# Shaping a nanobody against a grass squalene cyclase domain protein

The target is a squalene cyclase C-terminal domain-containing protein from the grass family, Poaceae.

Target sequence: MTARIRKSVLNPSETFLNIVVDHPSVECTSSALQTLAMFRELYPGYRDEEIEKCIKGGSKFIENKQRKDGAWFGSWGVCFTNGTLFAVKGLVSAGRTYENSSSIRKACSFLLSKQLSTGGWGETYPSSANAVYAGTGRPHAVNTAWAMLSLIYAGQVERDPEPLYRAAKELINMQLESGEFPQQEHVGSFNCSFYFNYGNYRNLFPIWALGEFRSRLLAEKKRNNGHD

Starting nanobody: QVQLQESGGGLEQAGDSLRLSCAASGLKLRFYQVGWFRQAPGKEREFVAYIGNVDDSTYYTNSVKGRFTISRDNAKNTVYLQMNSLKPEDTAVYYCARLRVGYYRLNPEYYAYWGQGTQVTVSS

Residues are numbered sequentially along each chain, without an antibody numbering scheme. All structures here are computed, and every verdict rests on a prediction about the interface rather than a measured affinity.

## The site

The site is mostly helical and rich in charged residues. In the starting model, the binder's CDR1 meets an acidic patch, with K28 forming salt bridges to target D48 and E49, and R30 to E49. Binder F31 and Y32 lie against target R40. In CDR2, V54 rests on the target loop at G95 and R96. CDR3 stretches from target E41, which pairs with binder R98, to target E99, E158, A219 and R223.

Each candidate makes one or more swaps in the template, the best design so far, and is compared with it. Swaps always refer to binder residues.

## V54Q

V54Q, in CDR2, is predicted to bind far worse. Valine packs against target G95 and R96, whereas the glutamine candidate yields no reliable model of the complex, so its contacts cannot be read. A short, nonpolar side chain may suit this loop better than a long, polar one. The starting design remains the template.

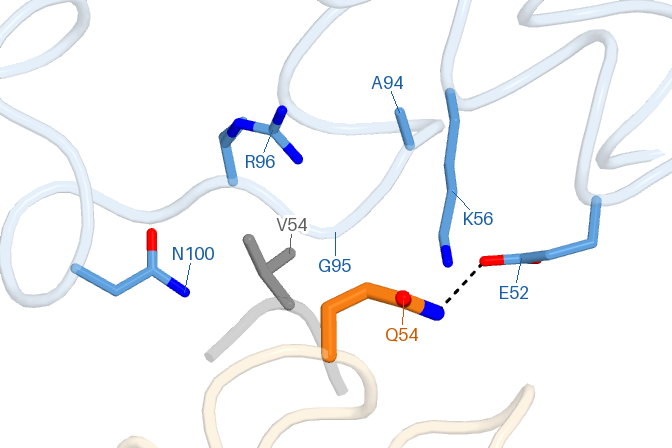
V54Q near target A94, G95 and R96, with the old side chain in gray, the new one in orange and target residues in blue. Only one of the repeated predictions is pictured each time, with dashes for its possible hydrogen bonds; only those that persist from model to model count as bonds in the text.

## K28H

With K28H in CDR1, predicted binding is much worse. Lysine forms salt bridges with target D48 and E49, and with histidine the binder has no dependable placement. Histidine is shorter and mostly uncharged at neutral pH, so it probably cannot serve the acidic pair as lysine does. K28 stays.

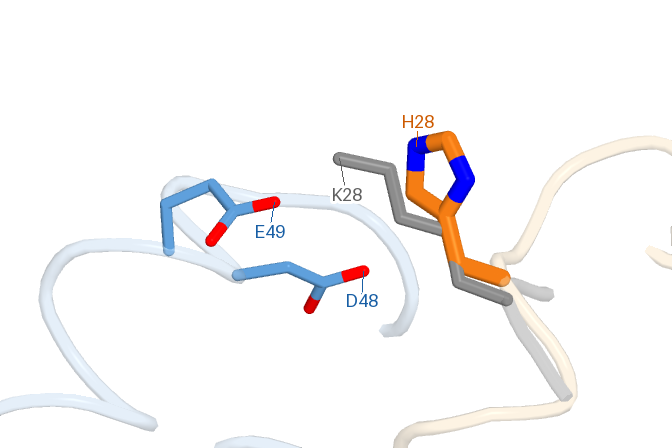
K28H beside target D48 and E49.

## G102F

The CDR3 swap G102F is predicted to bind better. Glycine only grazes target V92 and R216. Phenylalanine packs against target Q34, M38, K89 and S93, and its backbone makes a hydrogen bond to R216. The ring likely fills space that glycine leaves empty, with methionine and the hydrocarbon stretch of lysine offering suitable nonpolar surfaces. This candidate becomes the template.

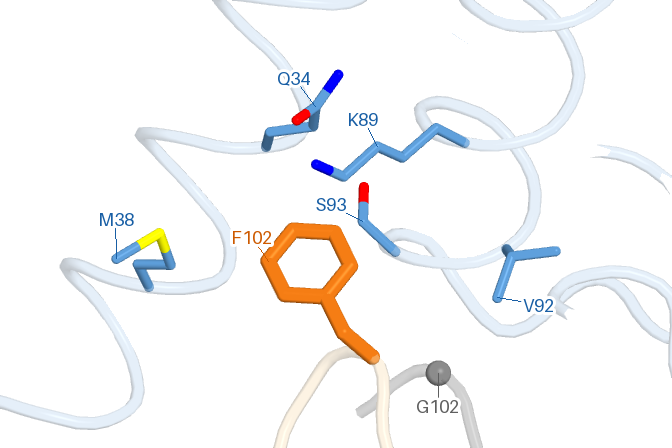
G102F among target Q34, M38, K89, V92 and S93.

## F31Y

F31Y adds a hydroxyl in CDR1, and the candidate is predicted to bind far worse. Phenylalanine packs against target R40, D48, E49 and E52, and tyrosine keeps all but E49. Binder K28 also loses its packing and salt bridge with D48, and F102 loses its hydrogen bond to R216, although Y104 gains contact with A219. The hydroxyl may disturb the fit of CDR1 on the acidic patch. The swap is dropped.

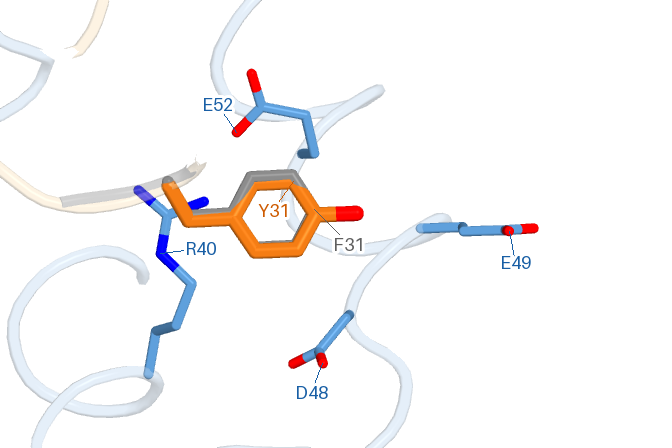
F31Y with target R40, D48, E49 and E52.

## K28F

Under K28F, the model points to far worse binding. Lysine's salt bridges to target D48 and E49 are impossible for phenylalanine, and no trustworthy complex emerges. Together with K28H, this suggests that a ring is a poor substitute for a flexible, positive side chain here. The template keeps lysine.

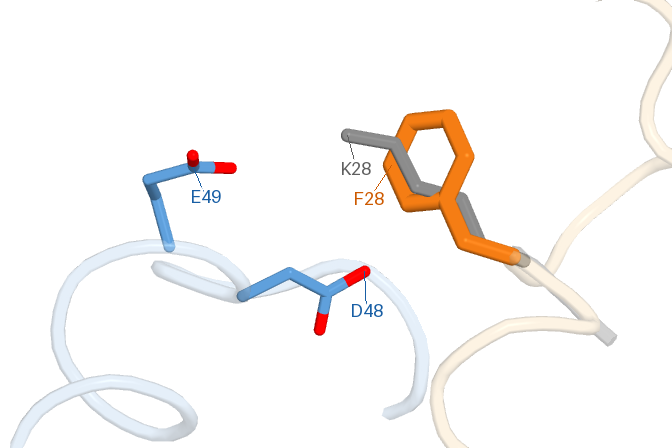
K28F next to target D48 and E49.

## Q33R

Q33R, in CDR1, is predicted to bind worse. Glutamine sits at the edge of contact with target G95, and arginine packs against it. Elsewhere, binder E44, Y103 and Y104 gain contacts with target G226, R216 and E99, respectively. These gains do not explain the decline, and they show that a larger interface need not be a better one. Q33 is retained.

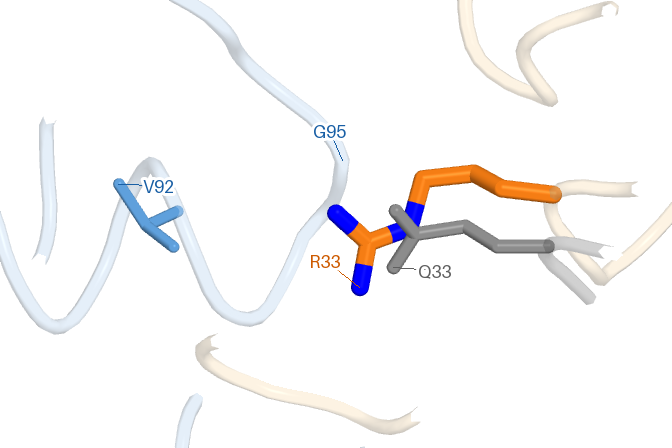
Q33R near target V92 and G95.

## Y104N+N107H

Y104N+N107H changes CDR3 in two places and is predicted to bind better. Tyrosine at 104 only packs against target E158, while asparagine adds a hydrogen bond to it. At 107, asparagine makes little contact with target A219 in the template. Histidine packs against A219, E220 and R223, and hydrogen bonds to E220 and the backbone of A219. Binder F102 also reaches target Y153, and Y103 settles against R216.

Well-placed hydrogen bond donors plausibly suit these glutamates, but neither swap can be credited alone. Both enter the template.

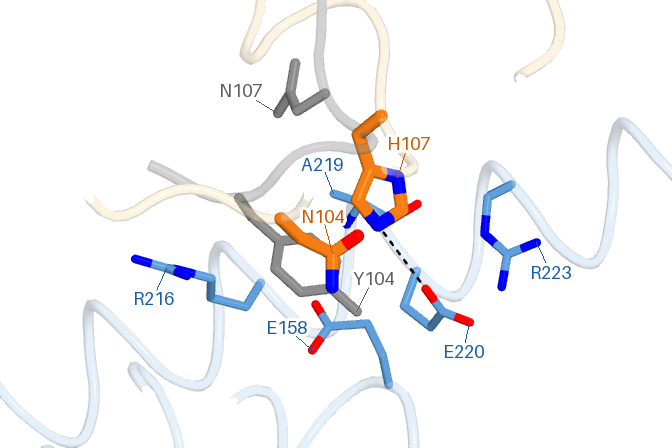
Y104N+N107H with target E158, R216, A219, E220 and R223.

## Y32F+Y103R

For Y32F+Y103R, spanning CDR1 and CDR3, the prediction is far worse binding. Y32 hydrogen bonds to the backbone of target R40. Phenylalanine packs against R40 and E41 but lacks the hydroxyl for that bond. Y103 lies against target R216, where arginine instead brings like charges together. Binder F102 loses contact with target Y153, while L27 and Y59 gain contact with target P44 and E99.

The lost bond and the repulsion are both plausible causes, and this candidate cannot separate them. Neither swap is kept.

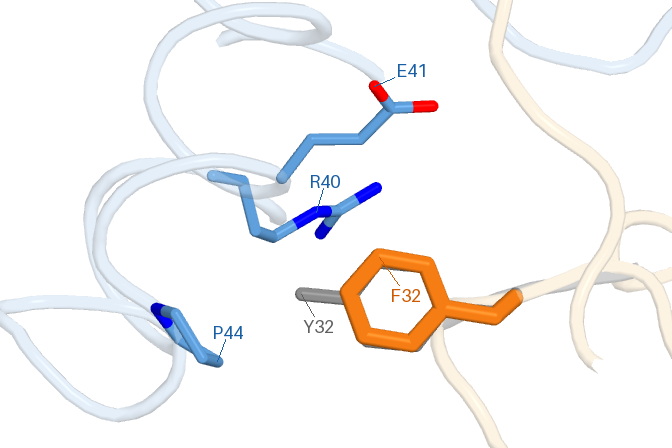
Y32F with target R40, E41 and P44.

## F31Y with the revised CDR3

F31Y, now made in the template carrying N104 and H107, is predicted to bind worse. This time tyrosine forms a hydrogen bond to target E49. Yet it again gives up phenylalanine's packing against that residue, and binder K28 again loses its hold on D48. The new bond apparently does not repay the disturbance around it, so F31 stays.

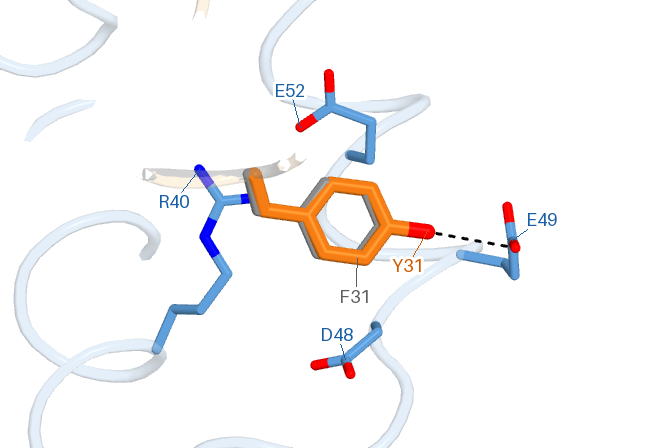
F31Y amid target R40, D48, E49 and E52.

## L27V

Shortening a CDR1 side chain with L27V gives a candidate expected to bind worse. Leucine only brushes target P44, while valine packs against it, and binder Y113 gains a hydrogen bond to the backbone of target E41. The contacts offer no reason for the loss. Leucine may help shape the loop, but that is conjecture. The template is unchanged.

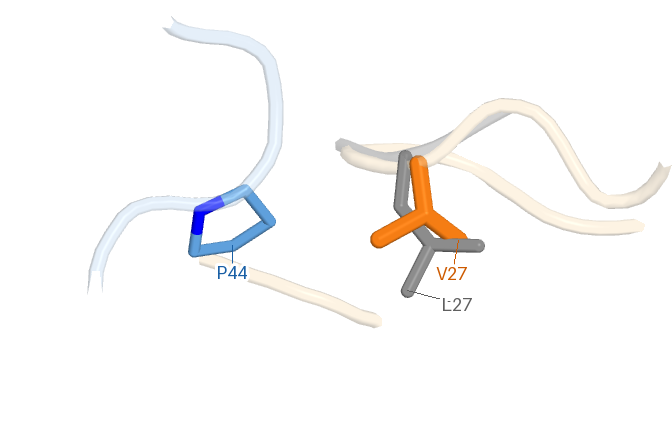
L27V beside target P44.

## F31L

F31L is predicted to bind worse. Leucine preserves the backbone hydrogen bond to target R40 and the packing against R40, D48 and E52, but no longer packs against E49. Both tyrosine candidates lose that same contact, which suggests that the plain phenyl ring fits this surface particularly well. Phenylalanine remains.

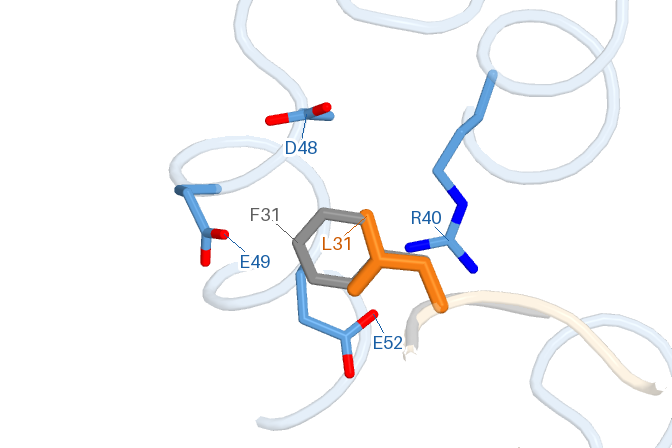
F31L with target R40, D48, E49 and E52.

## R105Y

With R105Y in CDR3, the design is predicted to bind better. Arginine packs against target E99 and forms a salt bridge with it. Tyrosine keeps the packing and makes a hydrogen bond instead. Binder Y59 now hydrogen bonds to target T97 and packs against E99, and H107 gains a hydrogen bond to E158, though V101 loses contact with S93.

An exposed salt bridge can be worth little because water competes for its charges. The stiffer tyrosine may also help its neighbours settle. Y105 joins the template.

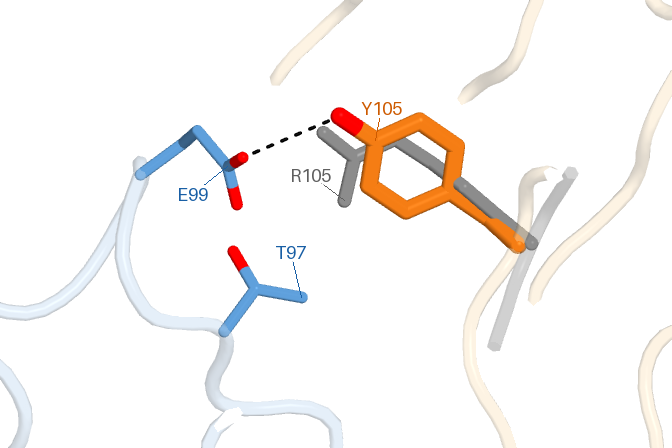
R105Y near target T97 and E99.

## Q33W

Placing tryptophan in CDR1 with Q33W leads to far worse predicted binding. Glutamine lies just within reach of target G95 and T97, and the tryptophan candidate has no convincing bound arrangement. Since arginine also fares worse, this position may have little tolerance for larger side chains. Glutamine stays.

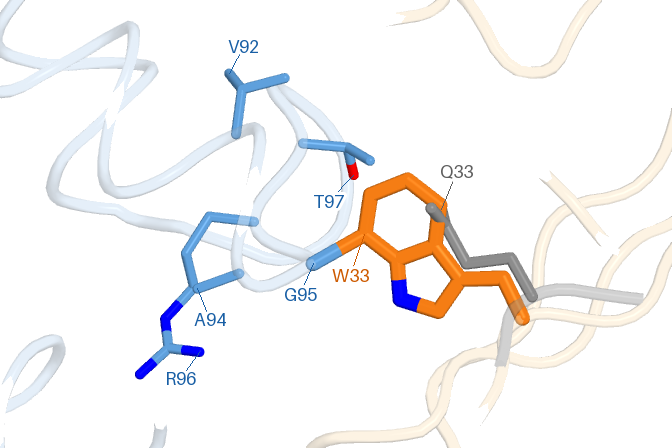
Q33W by target V92, A94, G95, R96 and T97.

## K28L+R30S

K28L+R30S removes positive charge from CDR1 and is predicted to bind worse. Lysine's salt bridges to target D48 and E49 give way to marginal contact from leucine. Arginine's bridge to E49 disappears, and serine makes no lasting contact. Binder F31 also stops packing against target R40. The result fits a need for positive charge here, although the contribution of R30 is not isolated. Both swaps are discarded.

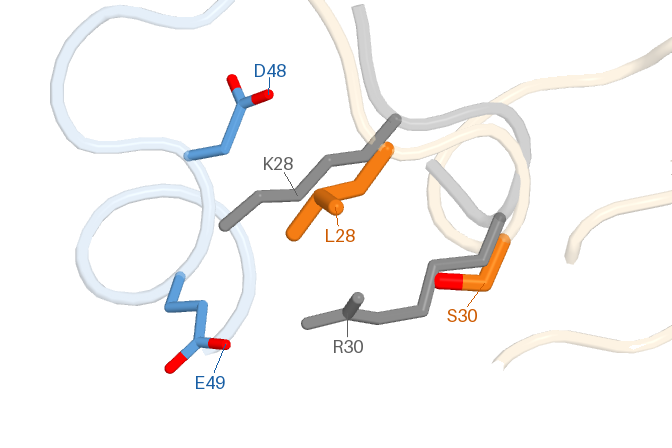
K28L+R30S facing target D48 and E49.

## S57Y

S57Y, in CDR2, leaves predicted binding about the same. Serine touches target N100 and hydrogen bonds to it, while tyrosine packs against E99 and N100 without that bond. Binder Y105 gains contact with target T97, but Y59 loses its hold on T97 and E99. Gains and losses seem to cancel, and the template keeps serine.

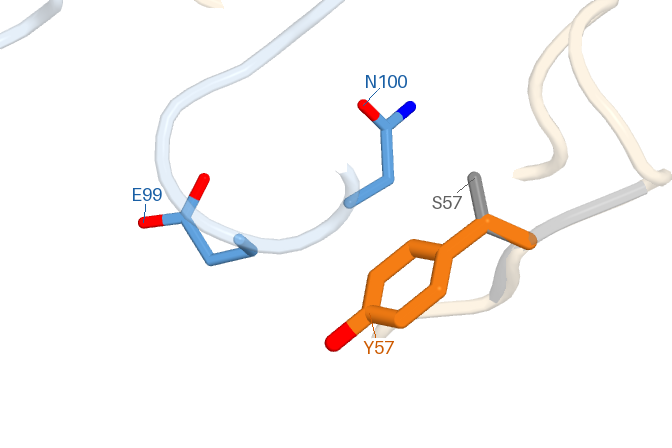
S57Y alongside target E99 and N100.

## Y105R+H107L

The CDR3 pair Y105R+H107L is predicted to bind far worse. The restored arginine scarcely reaches target E99, where tyrosine packs and hydrogen bonds. Leucine retains only packing against target A219, losing histidine's bonds to E158, E220 and the A219 backbone, and its contact with R223. In CDR2, N53, S57 and Y59 lose their hydrogen bonds, although V101 regains contact with target S93 and N104 its bond to E158.

The earlier R105Y result suggests that the reversal contributes, and leucine's inability to make side-chain hydrogen bonds may add to the loss. Neither swap is adopted.

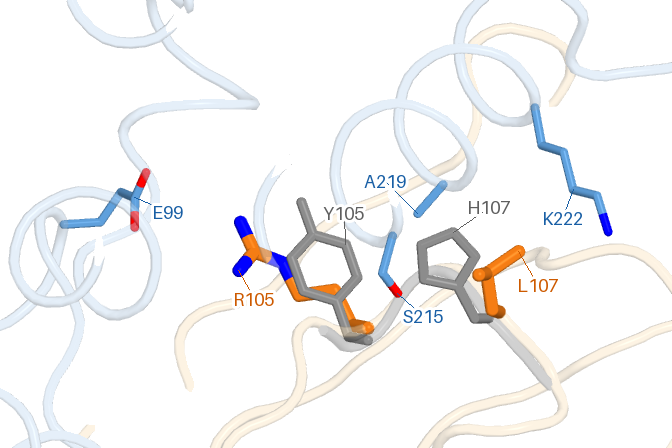
Y105R+H107L near target E99, S215, A219 and K222, with the old binder laid onto the new pose.

## The resulting design

The best design carries G102F+Y104N+R105Y+N107H, all in CDR3. It is predicted to bind far better than the starting nanobody, and its interface is modelled with confidence.

Final sequence: QVQLQESGGGLEQAGDSLRLSCAASGLKLRFYQVGWFRQAPGKEREFVAYIGNVDDSTYYTNSVKGRFTISRDNAKNTVYLQMNSLKPEDTAVYYCARLRVFYNYLHPEYYAYWGQGTQVTVSS

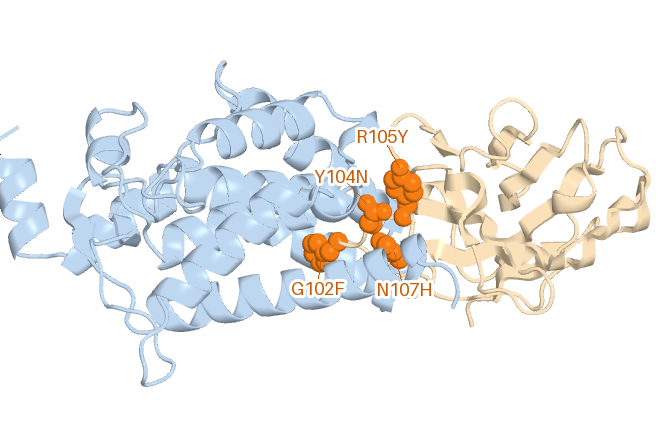
The whole final complex, with the target in pale blue, the binder in pale orange and side chains that differ from the start as orange spheres.

## What this target wants from a binder

In CDR1, the predictions favor positive charge facing target D48 and E49, supplied by K28 and probably R30, with phenylalanine at 31 beside them. In CDR2, they favor compact, nonpolar V54 on the target's G95 loop. Binder R98 and V101 hold target E41 in the final model, though neither is varied.

In CDR3, they favor a hydrophobic ring at 102 against target Q34, M38, K89 and Y153, and tyrosine over arginine at 105 opposite E99. Polar N104 and H107 are favored as a pair near target E158 and E220, with histidine also bonding to the A219 backbone.

The predictions argue against uncharged residues at binder position 28, tyrosine or leucine at 31, larger side chains at 33, valine at 27 and glutamine at 54. They also disfavor removing the Y32 hydroxyl while placing a positive charge at 103, next to target R216. Throughout, a new contact is best judged together with what its neighbours gain or lose.